User: The target is the putative ATP-dependent DNA ligase YkoU from Legionella sainthelensi, possibly just one domain, and the binder is a nanobody.

Target: MHEIKFDGYRIIAFIHDKKIHLKTRNNNDWTNYLLSIEQAIKKLSLQRVILDGELVLLDKHGYSDFQLLQNTIKVNANAPYVYYIFDILYYDQFDLRSLPLLKRKQILKELLAGGNKTLR

Starting nanobody: QVQLVESGGGLVQAGGSLRLSCAASGSDSSISIAGWYRQAPGKQRDFLAVIILDIFIKYADSVKGRFTISRDNAKNTAYLQMNSLKVEDTAVYYCAARLGRDARKLYWGQGTQVTVSS

Modelled complex:
Amino acid sequence: MHEIKFDGYRIIAFIHDKKIHLKTRNNNDWTNYLLSIEQAIKKLSLQRVILDGELVLLDKHGYSDFQLLQNTIKVNANAPYVYYIFDILYYDQFDLRSLPLLKRKQILKELLAGGNKTLR
Amino acid sequence: QVQLVESGGGLVQAGGSLRLSCAASGSDSSISIAGWYRQAPGKQRDFLAVIILDIFIKYADSVKGRFTISRDNAKNTAYLQMNSLKVEDTAVYYCAARLGRDARKLYWGQGTQVTVSS
């Protein structure tokens, strides 16, 4: 078992220079609901990257709480969402999916190094 | 202050070779991701090659088989070995790099001129 499972929404982050789109599995654009995540991604200064991850809200004990997430989404875009990123699909127009998942996770770890409470 | 400094450009006859270097200074971290690009007068900047952690390497079709990207972590330097040069390879060559674990900055070099004469 190589992946942590969380109760949340699968979100794909499309990063193209200063434009960020946060889309659900069904291709619904949730960017305006997730301003705290958008701001955290902007600080990474990535040019062209596609990330795959899980959007959650954590309770006071650090566990994901899906009902809290459901009740907060579309109501508070600045809530302290956490985006657990488990894959990188594209970097600078390069399709990384030809690499084994372990190698993509190595690249992802380097891109996210330095610690971040919002992007994990 | 972090800087990328390109070197190794110059004038070379068609069929010849050059090795470009891109040295990073001003950081405790080494180059983790490096790319090479070029721009001829009046044209857009073209991608040539990328190396990511020695894990992923890709070349533009126009240079595949003639150009080789590499990096030397100990010297904090990325390289572009250019063989079988053609007149159409004439351009200003740029490197771009990310250093260490800090993904927040993409650094660009100032460019180095490569001129291939027939």

How does the starting design sit?

Expert: Its CDR2 loop lies on a largely hydrophobic patch. With both chains numbered sequentially, binder I52 and L53 meet the target's helical I107, while I55 reaches target L99, K103 and Q106. Binder F47, V50, F56 and K58 gather around the target's loop residue F94. Target Y91, on a strand, touches binder I33 and I52 and hydrogen-bonds to R98 of CDR3. All structures and outcomes here come from computational predictions of the complex, not from measurements.

User: What does binder L53→F do, in CDR2?

Expert: It comes out ahead in the prediction and becomes the current lead. Phenylalanine keeps leucine's contacts with target I107 and E110 and adds L111, so the larger ring probably covers the helix more fully. Nearby, binder I55 trades target L99 for I107.

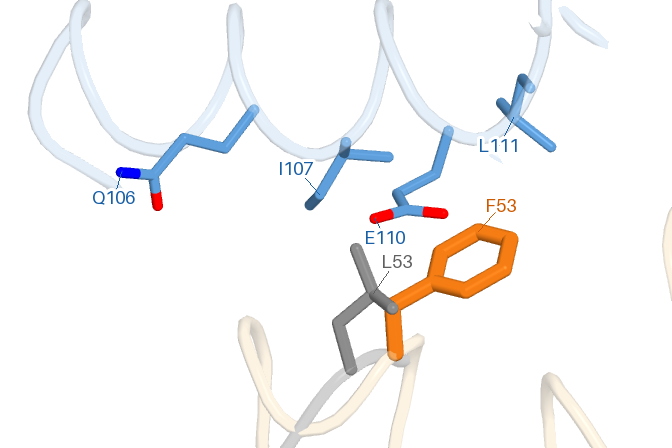
Binder L53→F beside target Q106, I107, E110 and L111, with the old side chain gray, the new one orange and target residues blue. Throughout, dashed lines are the polar contacts of just the one model drawn; only those that persist from model to model count as bonds in the text.

User: And G100→R, in CDR3?

Expert: The modelled interaction is about the same, so the mutation is not kept. Glycine has no steady contact, whereas arginine forms a salt bridge with target E110 and a hydrogen bond to its backbone. Other contacts shift, including the loss of binder R98's hydrogen bond to target Y91, which may offset the gain.

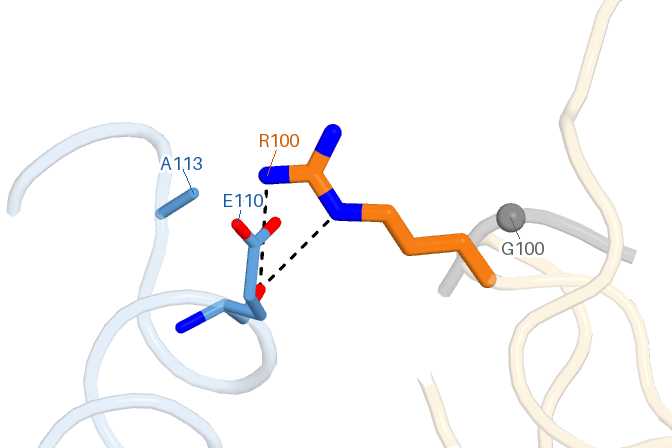
Binder G100→R near target E110 and A113.

User: What about R98→Y in the same loop?

Expert: This step falls behind in the prediction and is dropped. Arginine hydrogen-bonds to target Q47 and Y91. Tyrosine keeps the bond to Q47 but only rests against Y91, apparently a poorer fit.

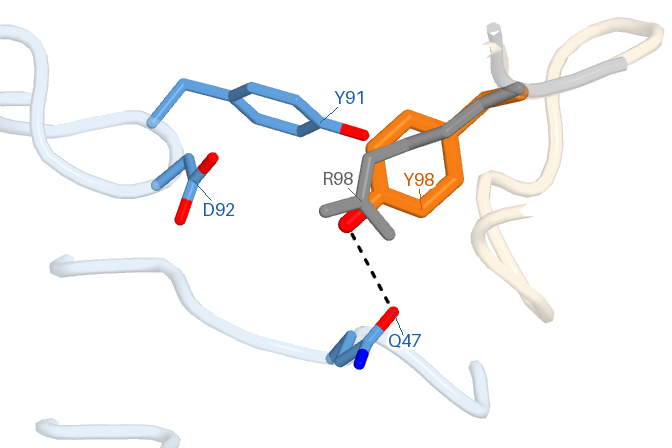
Binder R98→Y with target Q47, Y91 and D92.

User: How does R98→D fare?

Expert: It comes out far behind, with no reliable predicted pose. Aspartate is probably too short to replace arginine's bonds to target Q47 and Y91, and its negative charge may be repelled by target D92.

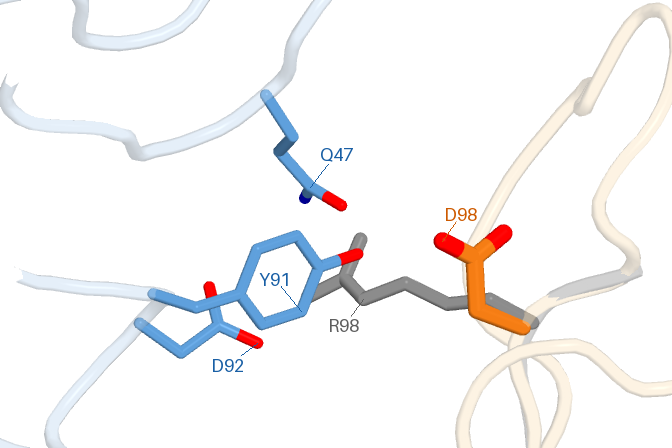
Binder R98→D laid onto the earlier pose, near target Q47, Y91 and D92.

User: What happens with I52→P, in CDR2?

Expert: The modelled interaction gets much weaker, and the complex cannot be placed confidently. Isoleucine sits against target Y91 and I107. Proline offers less reach and constrains the backbone, which could distort the loop.

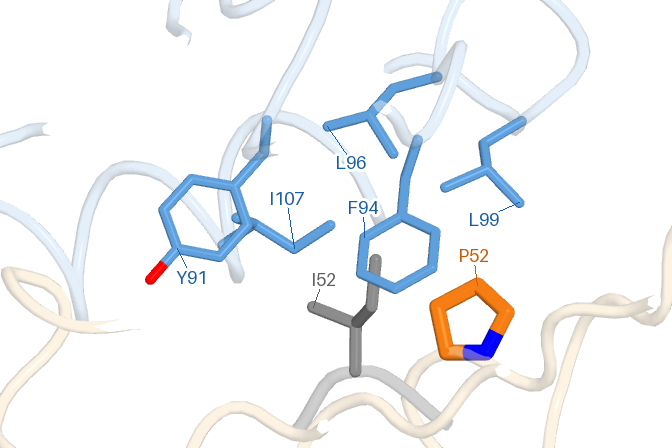
Binder I52→P near target Y91, F94, L96, L99 and I107.

User: And A103→G together with R104→G, in CDR3?

Expert: The pair comes out ahead in the prediction, and both join the current lead. Binder A103 only grazes target S45 and L46, and R104 has no steady partner. The glycines lightly touch more of that area, including target Q47. Elsewhere, binder I33 gains target F94, while R98 loses its hydrogen bond to target Y91. A smaller, more flexible loop may settle better, but neither mutation can be credited alone.

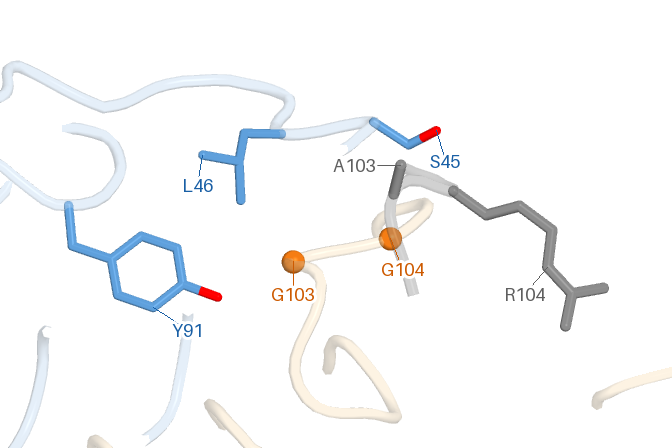
Binder A103→G and R104→G near target S45, L46 and Y91, with the old binder laid onto the new pose.

User: What does F56→W do, in CDR2?

Expert: It lands far behind in the prediction, without a dependable pose. Phenylalanine nestles among target F94, L96 and L99, and tryptophan's double ring is probably too bulky for that space.

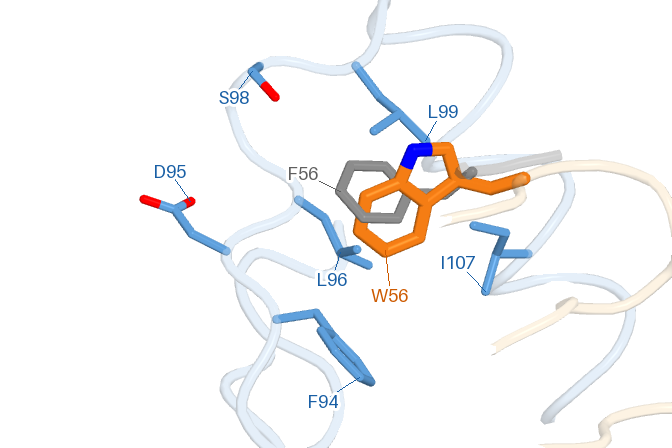
Binder F56→W with target F94, D95, L96, S98, L99 and I107.

User: What about R98→Y on the current lead?

Expert: Here the modelled interaction gets much weaker, and no trustworthy pose emerges. In this lead, arginine lies against target Q47 and Y91 and forms a salt bridge with D92. Neutral tyrosine cannot make that pairing, which may explain the larger setback.

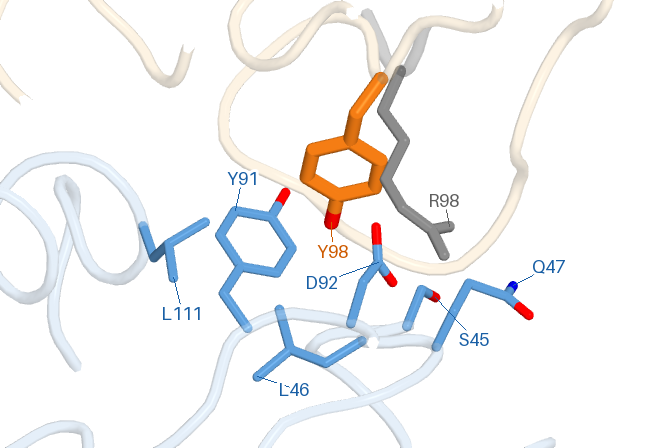
Binder R98→Y laid onto the earlier pose, among target S45, L46, Q47, Y91, D92 and L111.

User: And G100→R on the current lead?

Expert: It comes out ahead in the prediction and is carried forward. Arginine again replaces a glycine that has no steady contact and pairs with target E110, this time with no losses elsewhere. The neighboring glycines may help the loop accommodate it, so a neutral mutation can be worth revisiting once its surroundings change.

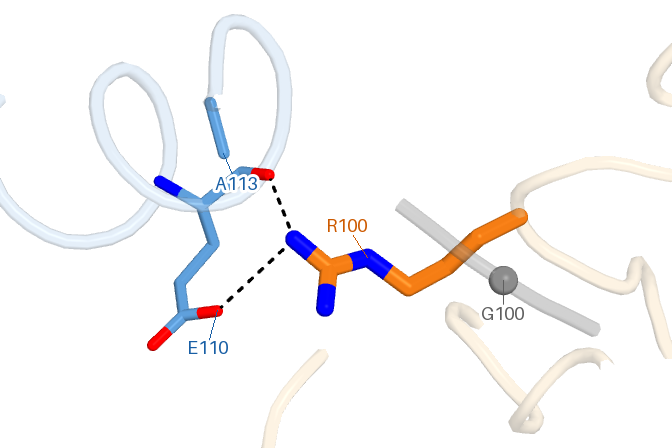
Binder G100→R beside target E110 and A113.

User: How does R98→F fare?

Expert: The modelled interaction gets much weaker. Arginine's salt bridge to target D92 disappears, and the ring merely brushes target S45, Y91 and L111. In CDR1, binder S32 loses a hydrogen bond to target Y91, and I33 loses target D92 and F94. Hydrophobic bulk seems a poor substitute for charge here.

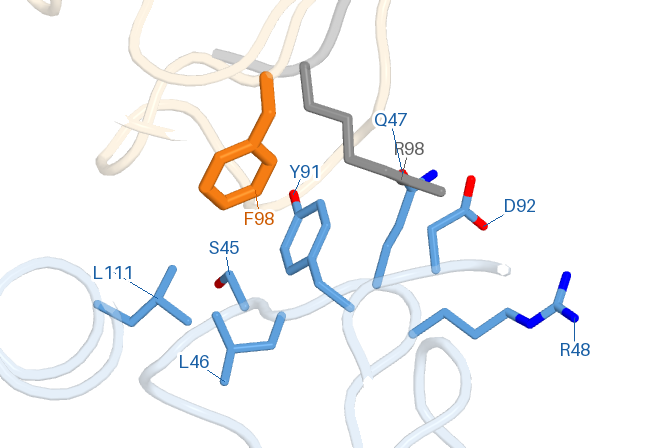
Binder R98→F among target S45, L46, Q47, R48, Y91, D92 and L111.

User: What about V50→M, in CDR2, with R98→P?

Expert: Together they fall behind in the prediction, and neither is kept. Methionine touches target F94 as valine does, while proline gives up the D92 salt bridge and hardly reaches target Y91. The same CDR1 contacts go. Losing arginine is the likelier cause, though this step cannot separate the two.

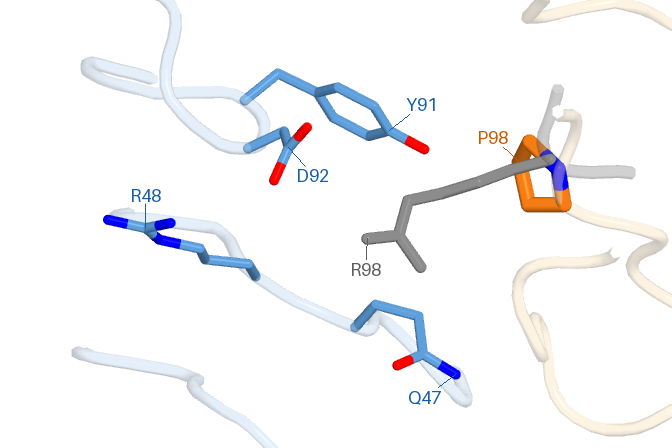
Binder R98→P, one of the two mutations, near target Q47, R48, Y91 and D92.

User: And K105→N, in CDR3?

Expert: The prediction is essentially level, so the current lead stays. Lysine and asparagine both just skim target Q47, suggesting that this charge contributes little.

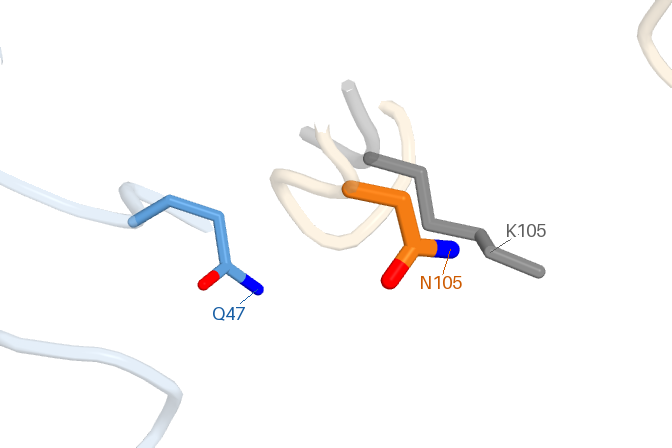
Binder K105→N near target Q47.

User: What do V50→P and F56→W do together?

Expert: They come out far behind, with no convincing predicted pose. Both original residues contact target F94, and F56 also meets L96 and L99. Tryptophan alone already has this effect on an earlier lead, so proline's share is unknown.

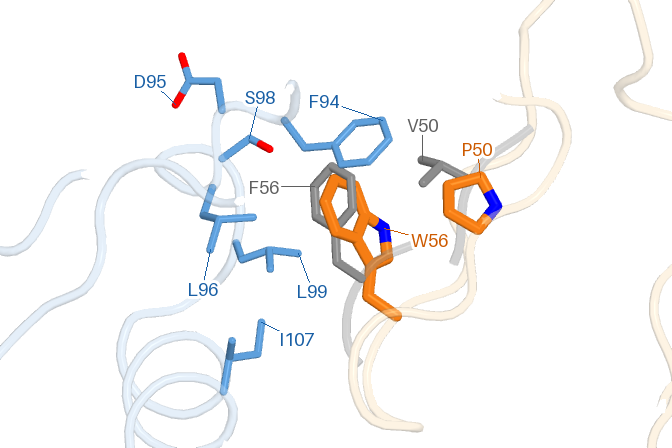
Binder V50→P and F56→W with target F94, D95, L96, S98, L99 and I107.

User: What happens with R98→S?

Expert: The modelled interaction gets weaker, so arginine stays. Serine loses target Q47 and D92 and only grazes Y91, and the CDR1 contacts slip again. It seems too short to span the gap, and it carries no charge.

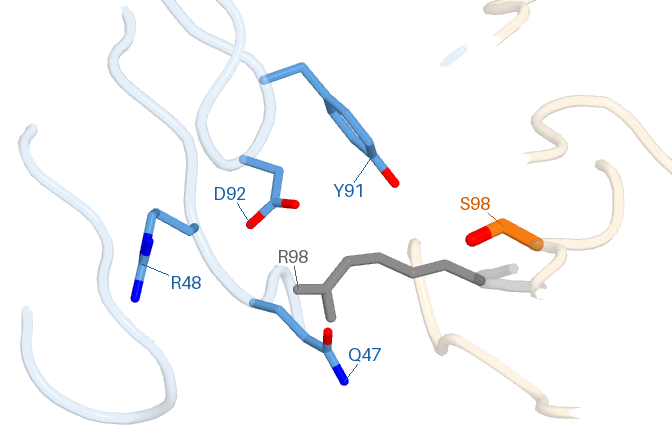
Binder R98→S near target Q47, R48, Y91 and D92.

User: And F53→V?

Expert: This mutation comes out far behind in the prediction. Valine keeps target E110 but loses L111, and the pose shifts, trading several CDR1 contacts for new ones in CDR3. Together with the leucine comparison, this suggests that the helix favors a large side chain here.

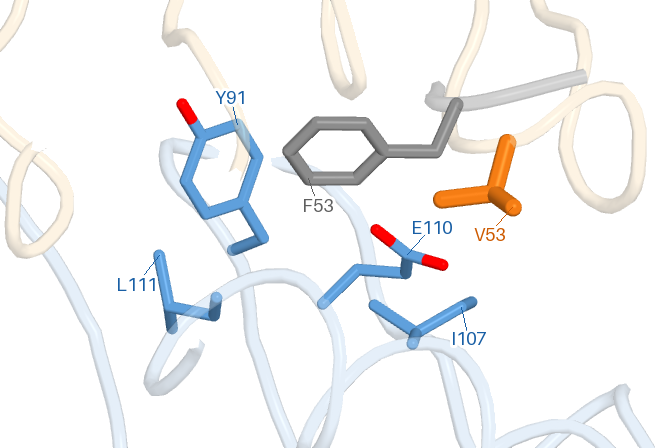
Binder F53→V with target Y91, I107, E110 and L111.

User: What about K105→R?

Expert: The modelled interaction hardly changes, and lysine is retained. Its faint touch on target Q47 gives way to no steady contact, consistent with a position at the edge of the interface.

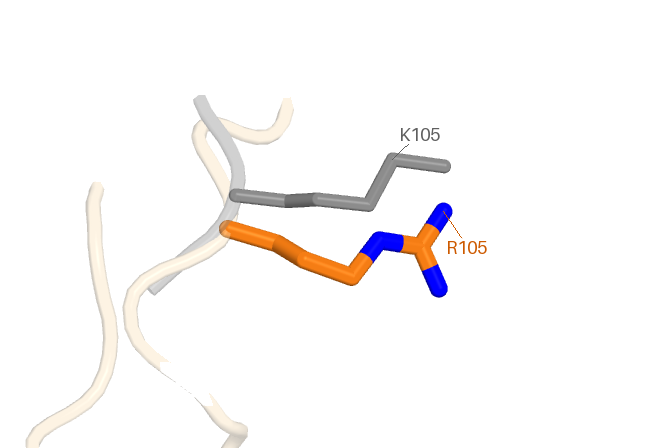
Binder K105→R, with no target residue close enough to draw.

User: How does R98→Q fare?

Expert: It trails far behind in the prediction. Glutamine only brushes target Q47, Y91 and D92, with no salt bridge, and binder S32 and I33 each lose a contact. Polarity alone apparently cannot replace arginine's reach and charge.

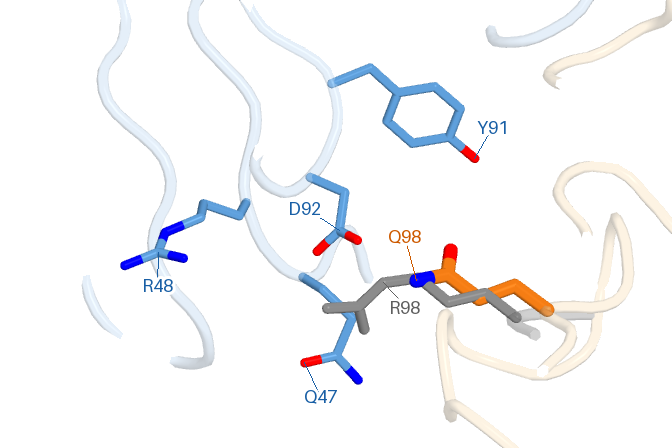
Binder R98→Q near target Q47, R48, Y91 and D92.

User: And I33→M, in CDR1?

Expert: The modelled interaction gets stronger, and methionine joins the current lead. Isoleucine touches target Y91, D92 and F94, whereas methionine keeps only Y91, and binder S32 loses its hydrogen bond to that tyrosine. The contacts do not explain the gain. It does suggest that those CDR1 losses alone are not why other variants fall behind.

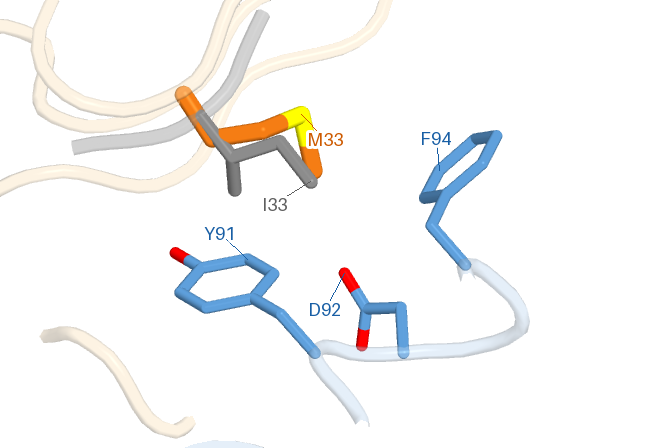
Binder I33→M with target Y91, D92 and F94.

User: Which design is best overall?

Expert: The one carrying I33→M, L53→F, G100→R, A103→G and R104→G. It comes out far ahead of the start in the prediction, with a confidently modelled interface.

Final nanobody: QVQLVESGGGLVQAGGSLRLSCAASGSDSSISMAGWYRQAPGKQRDFLAVIIFDIFIKYADSVKGRFTISRDNAKNTAYLQMNSLKVEDTAVYYCAARLRRDGGKLYWGQGTQVTVSS

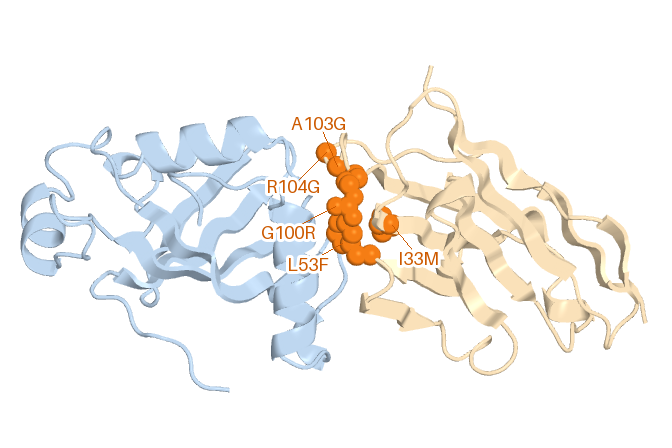
The final complex, with the target pale blue, the binder pale orange and side chains that differ from the start as orange spheres.

User: What does this target want from a binder?

Expert: The predictions favor a hydrophobic center with positive charges beside it. Binder F47, V50 and F56 surround target F94, with F56 also reaching L96 and L99. Binder I52 and M33 cover target Y91, while I55 and the aromatic F53 lie along the helix around target I107.

In CDR3, they favor arginine at 98 for target D92, and at 100 for target E110 once 103 and 104 are glycines. That pair lets the loop lie close, with binder G104 making a backbone hydrogen bond to target S45. Binder position 105 tolerates lysine, asparagine or arginine.

The changes to avoid, by these predictions, are proline at binder 52, a side chain as small as valine at 53, tryptophan at 56 and replacing R98, where every substitute tried comes out behind.